Substitutions in an antibody Fv against a Bacteroidales DUF3791 protein

The target was a DUF3791 domain-containing protein from Bacteroidales, and the sequence used may represent a single domain of it. The modelled binding site was a mostly helical surface with adjoining loops, where tyrosines lay among charged and polar side chains.

Target sequence: MKEEDKLLEFIIFCVESTAARLRRCGSDVYRKMKETGALEHYVKPYYDTLHTQGETYIVDSLLEYIFYRDARWLPDGYQPHHLTKEGGEKC

Starting antibody Fv: VH: QVQLQQSGPRLVRPSQTLSLTCAISGDSVDSPRESWSWIRQSPSRGLEWLGRTIYLIKWLNDYAVSVKSRITVNPDTSRNQFTLQLNSVTPEDTALYYCAREALEGYYPYLAYWGQGTLVTVSS VL: QSALTQPASVSGSPGQSITISCTGTSSDIGYSMGVTWYQQHPDKAPKVLLYYVSKRPSGVSSRFSGSKSGNTASLTISGLQAEDQADYHCSSSKLSVKPVFGGGTKLTVL

Structure prediction before any mutation:
């Protein structure tokens, strides 16, 4: 009960924060998270660790997860942290 | 091709820590496209997934509820390997232990590459 | 204790078709496309036979096929051969944040 409510709140936070970062509809972000497995195989499984992180990391790591599964959905010129070795670049 | 080579002791006494290592060739343990898992197999319980790790800017872990209080999966980028530690073992932890890489295709991962297996006996 | 239910054993003669079932909940099987089948010969690690319910990796014979109806996934082996004698495991990962397995099925080729 309480645990499910906290997970739902966190999922909403992930969707809304990513939507704000990308300037896209929350529904489009949610759909992409489901399609790529970001929701079921990243956000939910790693909730215990992930929800304690700052918003910047949470969004950055979601974008990186999506990049390696469907890079064409991300904005042109997106640079994943792993490939650039410089990290931290946003928006 | 990706290969996973396991090592570690085969006999562990009760209450001690089981420690196994999985060395990776043909891929990098910190590849953000993959997660790295430990699975065990016993006659009474069959295949049982224990936990996994992924590198997405930082290392993250996900553990099975049944072992969550006792398990740690430790990546080592410099040696390109990852290690299972299971504390406070009992004879019920006797099993054939496998490491594996999860392949992610579409929504749904599956365990595409497996190590050779290590039989660990927990006994006095 | 297995989250997915498989028969403990099945048998068949060379050339026959056999089917191994894997039954779970609606969340584990019914609504999930994340059903995977593994083949395991004695003293060997499991190998993927099918993923995504019915997709075959490169190098897996077309004699192996998969399907799903309701809360039951099925592996069908046609043209049974002696080398098909092995253990077969189903797995699901759709709504579970953690992979779950069936109890395994031992196939004997008579």
């Amino acid at each position: 009960m309480k645990e499910e409510d906290k997970l739902l709140e966190f999922i909403i936070f992930c969707v809304e924060s990513t939507a704000a970062r990308l300037r896209r509809c929350g529904s489009d972000v949610y759909r992409k998270m489901k399609e790529t497995g970001a929701l079921e195989h990243y956000v939910k499984p790693y909730y215990d660790t992930l929800h304690t992180q700052g918003e910047t990391y949470i969004v950055d790591s979601l974008l990186e997860y999506i990049f390696y599964r469907d890079a064409r959905w991300l904005p042109d010129g997106y640079q994943p942290h792993h490939l650039t070795k410089e990290g931290g670049e946003k928006c | 091709q990706v290969q996973l080579q396991q090592s570690g002791p085969r006999l562990v006494r009760p209450s001690q820590t089981l420690s196994l290592t999985c060395a990776i060739s043909g891929d990098s343990v910190d590849s953000p496209r993959e997660s790295w898992s430990w699975i065990r197999q016993s006659p009474s319980r069959g295949l049982e997934w224990l936990g996994r790790t992924i590198y997405l800017i930082k290392w993250l872990n996900d553990y099975a509820v049944s072992v969550k209080s006792r398990i740690t999966v430790n990546p080592d980028t410099s040696r390109n390997q990852f290690t299972l530690q299971l504390n406070s073992v009992t004879p019920e932890d006797t099993a054939l232990y496998y490491c594996a890489r999860e392949a992610l295709e579409g929504y749904y991962p599956y365990l595409a590459y497996w190590g050779q297996g290590t039989l660990v006996t927990v006994s006095s | 204790q297995s989250a997915l239910t498989q028969p403990a054993s099945v048998s068949g003669s060379p050339g026959q078709s056999i089917t191994i079932s894997c039954t779970g909940t609606s969340s584990d099987i019914g609504y999930s496309m994340g059903v995977t089948w593994y083949q395991q010969h004695p003293d060997k690690a499991p190998k993927v036979l099918l993923y995504y319910v019915s997709k075959r990796p490169s190098g897996v014979s077309s004699r192996f096929s998969g399907s799903k109806s309701g809360n039951t996934a099925s592996l069908t082996i046609s043209g049974l051969q002696a080398e098909d004698q092995a253990d077969y495991h189903c797995s699901s990962s759709k709504l579970s944040v953690k992979p779950v397995f069936g109890g395994g099925t031992k196939l004997t080729v008579l």

All structures and outcomes here were computed, so experiments might show different effects on binding. Each round made one or more substitutions in the parent sequence, meaning the best design up to that point, and was ranked against it. Antibody residues are marked VH or VL, and all others belong to the target. Numbering runs sequentially along each chain and follows no antibody scheme.

1. The first round combined VH R52->N and VH K58->Y, both in CDR-H2, and the variant ranked lower. In the parent sequence, VH R52 rested against target Y46, while VH K58 hydrogen-bonded to Q53 and lay along Y57. Long, flexible side chains like these can cover an aromatic ring while keeping a polar tip available. The variant could not be placed reliably on the target, so its contacts were unknown, and neither substitution could be blamed alone.

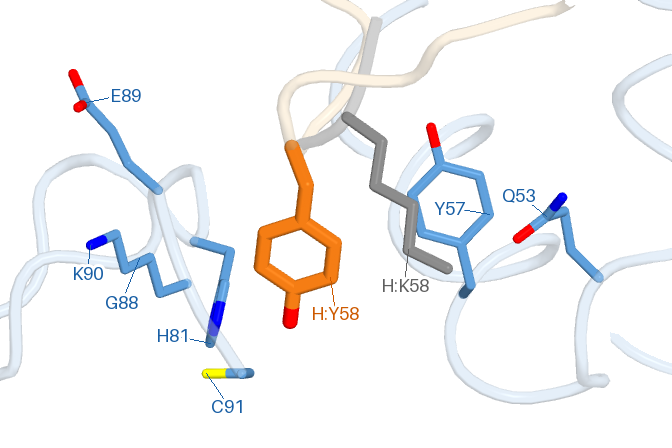
VH K58->Y is shown with target residues including Q53, Y57 and H81, with the old side chain in gray, the new one in orange and the target's residues in blue. Throughout, dashed lines are the polar contacts of just the one model drawn; the text goes by what most predictions agree on, which may be fewer bonds.

2. Together, VH R33->A in CDR-H1 and VH K58->R were predicted to be advantageous. VH R33 had touched Y68 and made a backbone hydrogen bond to R69, whereas the small alanine sat against Y65. VH R58 preserved the lysine's contacts with Q53 and Y57. Nearby, VH I54 reached Y42 and VH L60 reached L50, although VH P32 lost its backbone bond to R69. The pair may have let the hydrophobic part of CDR-H2 settle more closely, and both substitutions were carried forward.

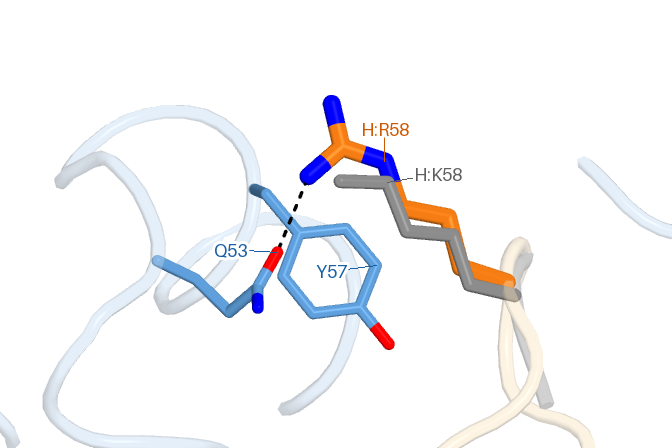
VH K58->R is shown beside target Q53 and Y57.

3. On its own, VH Y107->N in CDR-H3 ranked higher. The tyrosine had leaned on K34 and formed a backbone hydrogen bond to H41, and asparagine kept only the bond. Elsewhere, VH I57 gained contact with E64 and VH L60 with T49, while framework residue VH K68 lost its salt bridge to D48. A compact polar side chain may suit this charged patch better than a large ring does. VH N107 became part of the parent sequence.

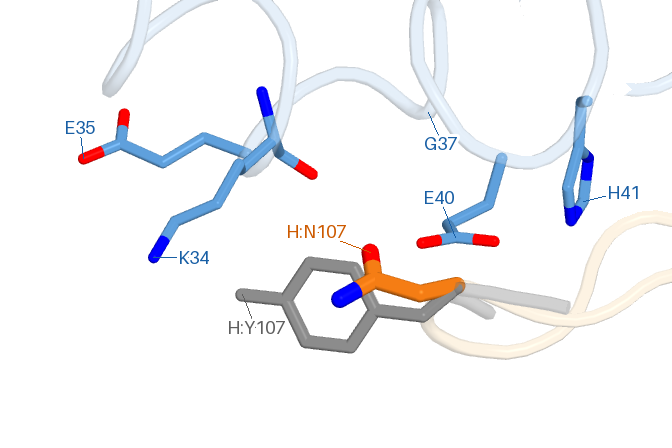
VH Y107->N is shown with target K34, E35, G37, E40 and H41.

4. VH R58->W was predicted to be strongly damaging. Like arginine, tryptophan hydrogen-bonded to Q53 and lay against Y57, so the local contacts did not explain the drop. Farther away, VH R52 lost contact with P45 and VH K68 regained its salt bridge to D48. The position may prefer a flexible, positively charged side chain to a rigid ring, and the parent sequence kept arginine.

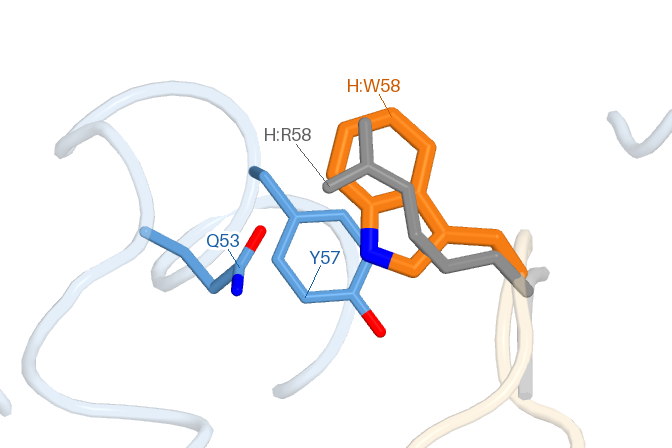
VH R58->W is shown next to target Q53 and Y57.

5. Pairing VH L60->W in CDR-H2 with VL V97->E in CDR-L3 gave a variant that ranked far lower. VH L60 had nestled among Y42, T49, L50 and Y57, and VL V97 had touched K44 and P45. No dependable binding arrangement emerged for the variant. Tryptophan may have been too large for the leucine's space, or glutamate a poor partner for the nonpolar ring of P45, but the round could not separate these possibilities.

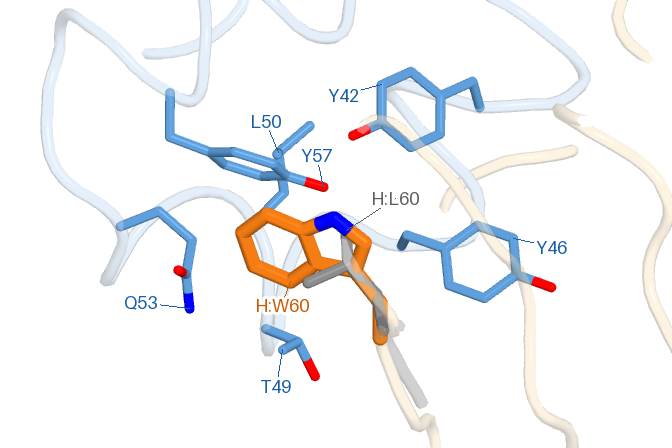
VH L60->W is overlaid on the parent's pose among target Y42, Y46, T49, L50, Q53 and Y57.

6. With VH I54->W in CDR-H2 and VL V97->L, the design ranked lower. VH I54 had spanned Y42 and Y46, while tryptophan met Y46 and T49. VL L97 held on to P45 but no longer touched K44. The antibody also shifted on the target, gaining hydrogen bonds from the VH A33 backbone to Y46 and from VH D62 to T49, and losing those from VH A33 to R69 and VH S35 to Y46. Extra bulk at either position may have pushed it into a less favorable fit.

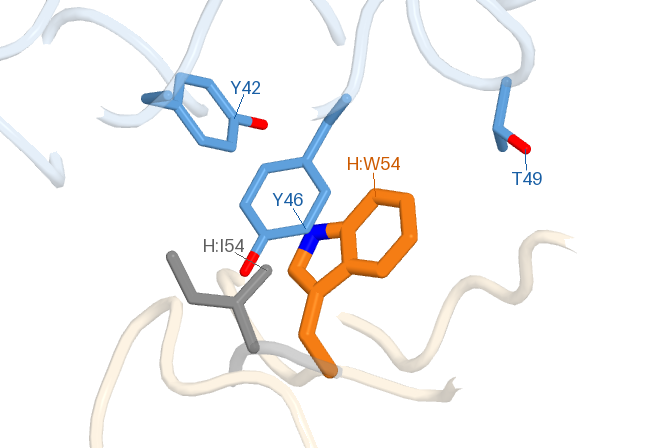
VH I54->W is shown with target Y42, Y46 and T49.

7. Tried alone, VH R52->N ranked far below the parent sequence. Arginine had stretched across P45 and Y46, and the shorter asparagine replaced that packing with a hydrogen bond to Y46. CDR-H1 loosened too, as VH A33 lost its contacts with Y65 and R69 and VH S35 lost its bond to Y46. Gains elsewhere, including the salt bridge from VH K68 to D48, did not compensate. The arginine's reach probably helped both to cover this target loop and to position its own neighbors.

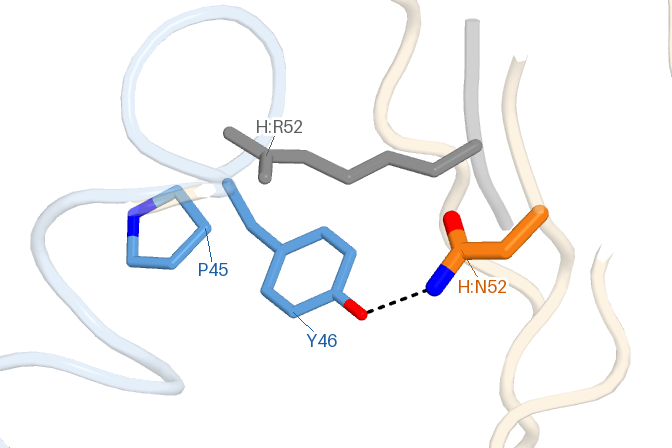
VH R52->N is shown beside target P45 and Y46.

8. The combination of VH I54->F and VH N107->K was predicted to be severely damaging. In the parent sequence, VH I54 contacted Y42 and Y46, and VH N107 made a backbone hydrogen bond to H41. The variant's position was too uncertain for new contacts to be read. An aromatic ring at VH 54 may have crowded the tyrosines, which would fit round 6, but a lysine near target K34 could also have been unfavorable.

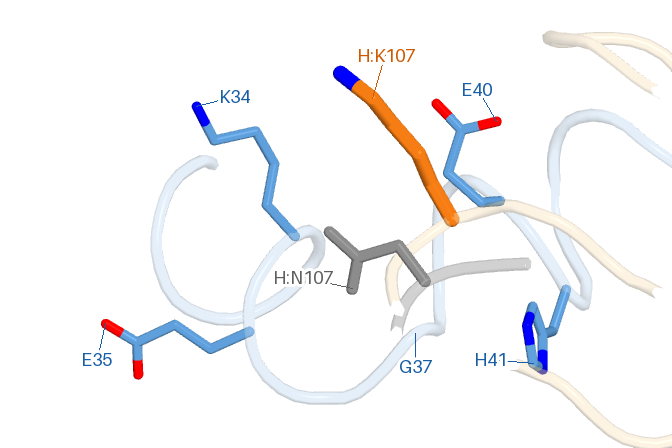
VH N107->K is overlaid on the parent's pose near target K34, E35, G37, E40 and H41.

9. VH R58->K, which restored the starting residue, was paired with VL K94->G in CDR-L3, and the result ranked higher. Lysine made the same contacts with Q53 and Y57 as arginine had, and VL 94 had no lasting contact with the target before or after. The contacts therefore left the gain unexplained. Glycine might have let CDR-L3 adopt a more suitable shape, but neither substitution was tested alone. Both entered the parent sequence.

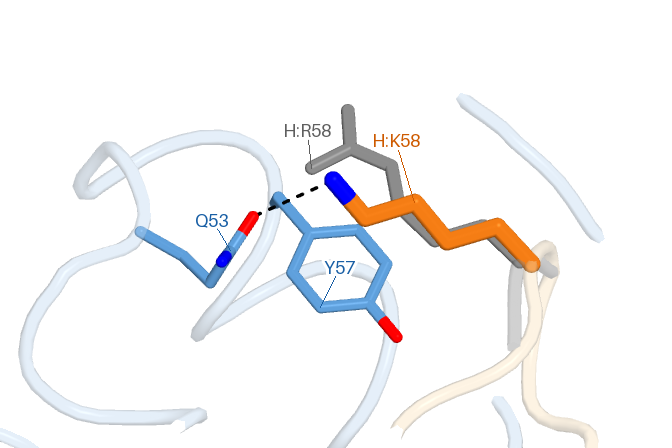
VH R58->K is shown with target Q53 and Y57.

10. Two swaps between isomers in CDR-H2, VH I54->L and VH L56->I, ranked far lower. VH L54 still touched Y42 and Y46. VH I56 retained the leucine's contacts with Y42, E64 and Y65 and its backbone bond to Y57, and it added S61. Elsewhere, VH L60 gained Y46 and VH P109 lost H41. Such modest changes did not readily explain so large a drop, though they suggested that the exact branching of one or both side chains mattered.

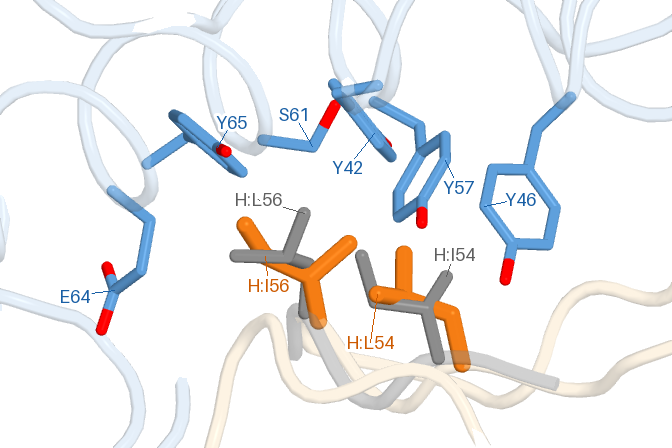
VH L56->I and VH I54->L are shown among target Y42, Y46, Y57, S61, E64 and Y65.

11. In CDR-H1, VH P32->W together with VH S35->N was predicted to be highly damaging. Proline had touched Y68, and tryptophan extended to E64 and H82 as well. Asparagine kept the serine's hydrogen bond to Y46 and also pressed against that residue. However, the backbone bond from VH A33 to R69 disappeared, as did the bond from VH R52 to the P45 backbone. The larger side chains may have added surface contact at the expense of the surrounding geometry.

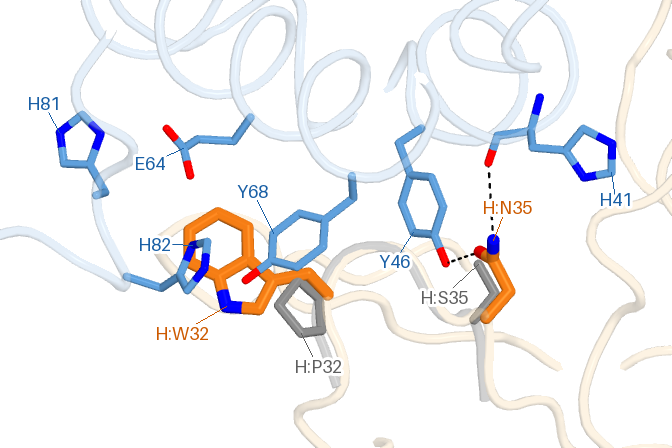
VH P32->W and VH S35->N are shown with target H41, Y46, E64, Y68, H81 and H82.

12. A variant carrying VH L56->H and VH N107->Y ranked far lower. VH L56 had been tucked against Y42, E64 and Y65, while in this parent VH N107 hydrogen-bonded to the K34 backbone and touched E35. The modelling gave no trustworthy placement for the variant. Polar histidine may have been a poor replacement for leucine between the tyrosines, and round 3 suggested that tyrosine at VH 107 could have added to the cost.

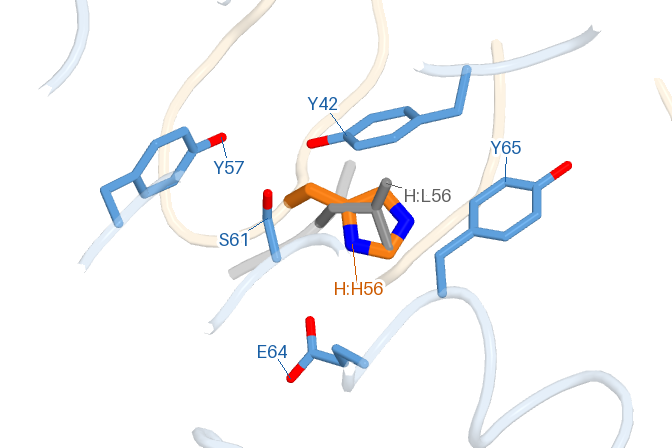
VH L56->H is shown with target Y42, Y57, S61, E64 and Y65.

13. VH N107->Y, this time with VL K98->N in CDR-L3, was predicted to be damaging. Tyrosine lay against K34 and E35 but lacked the asparagine's bond to the K34 backbone. VL K98 had formed a salt bridge with D48, whereas the shorter, neutral VL N98 made no persistent contact. VH K68 paired with D48 instead, but VH R52 lost its bond to P45 and VL V97 lost contact with it. Either substitution could have contributed, since each gave up a polar interaction.

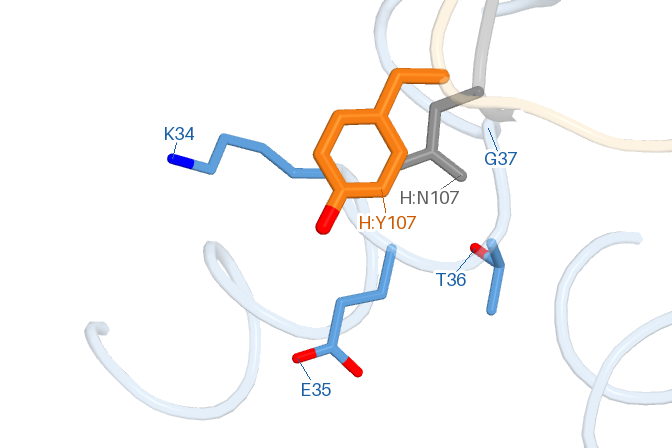
VH N107->Y is shown near target K34, E35, T36 and G37.

14. VH P109->Y in CDR-H3 was predicted to be tolerated, ranking about level with the parent sequence. Proline had touched E40 and H41. Tyrosine stayed against H41 and added a backbone hydrogen bond to it, but neither it nor neighboring VH Y108 contacted E40. The gain and the losses may have roughly cancelled, and the proline was retained.

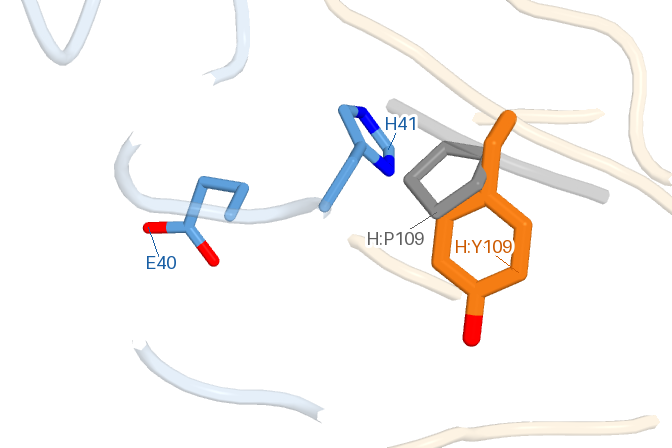
VH P109->Y is shown beside target E40 and H41.

15. The single substitution VH S35->I ranked far lower. The serine hydroxyl had hydrogen-bonded to Y46, which an isoleucine side chain cannot do, and the new residue touched H41 instead. Bonds from VH R52 to the P45 backbone and from the VH T53 backbone to Y46 were also lost, as was the contact between VH L60 and Y57. New packing by VH I54, VH L60 and VH D62 apparently could not make up for the disrupted polar network.

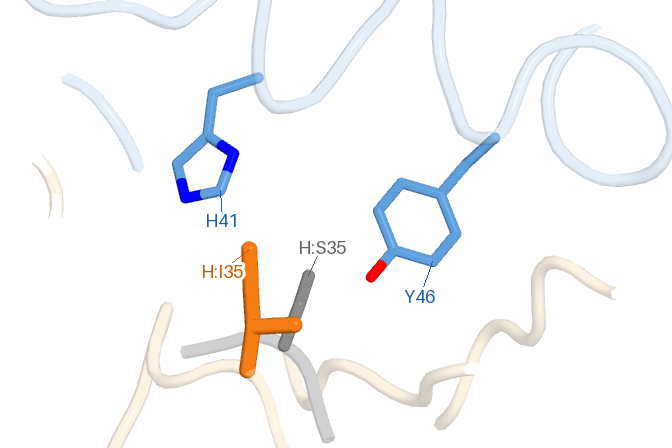
VH S35->I is shown with target H41 and Y46.

The best design overall came from round 9. It ranked far higher than the start, and its interface was predicted with confidence. It carried VH R33->A, VH Y107->N and VL K94->G, with VH 58 back at the original lysine.

Final sequence: VH: QVQLQQSGPRLVRPSQTLSLTCAISGDSVDSPAESWSWIRQSPSRGLEWLGRTIYLIKWLNDYAVSVKSRITVNPDTSRNQFTLQLNSVTPEDTALYYCAREALEGNYPYLAYWGQGTLVTVSS VL: QSALTQPASVSGSPGQSITISCTGTSSDIGYSMGVTWYQQHPDKAPKVLLYYVSKRPSGVSSRFSGSKSGNTASLTISGLQAEDQADYHCSSSGLSVKPVFGGGTKLTVL

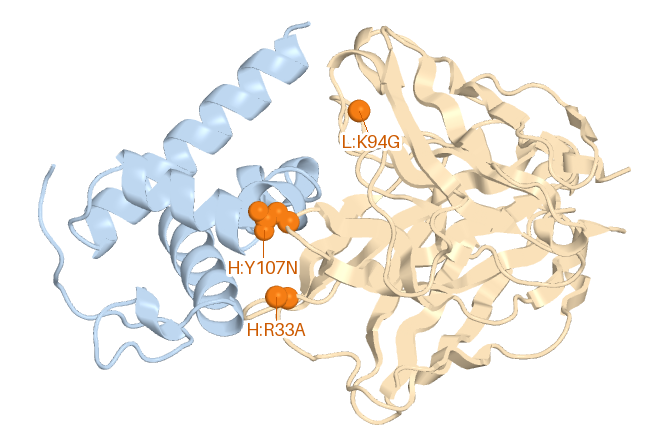
The whole final complex is shown with the target in pale blue, the antibody in pale orange and the side chains that differ from the start as orange spheres.

Against this target, the predictions favored an interface carried by CDR-H2, with aliphatic side chains fitted to the tyrosines Y42, Y46, Y57 and Y65. Isoleucine at VH 54 and leucine at VH 56 and VH 60 filled that role. Every variant that altered them ranked lower, although each carried more than one substitution. Around this core, the preferred residues were a long arginine at VH 52 to cover P45 and Y46, a small serine at VH 35 to hydrogen-bond to Y46, and lysine or arginine at VH 58 to reach past Y57 to Q53.

Toward the edges, the predictions favored asparagine over tyrosine at VH 107 and accepted either proline or tyrosine at VH 109. The best design also had small residues at VH 33 and VL 94 and a lysine at VL 98 facing D48, though none of these was tested in isolation. The changes to avoid, by the same predictions, were bulky rings at the tested CDR-H2 positions, the paired isomer swap in the hydrophobic core, and substitutions that added packing while breaking the hydrogen bonds around P45 and Y46.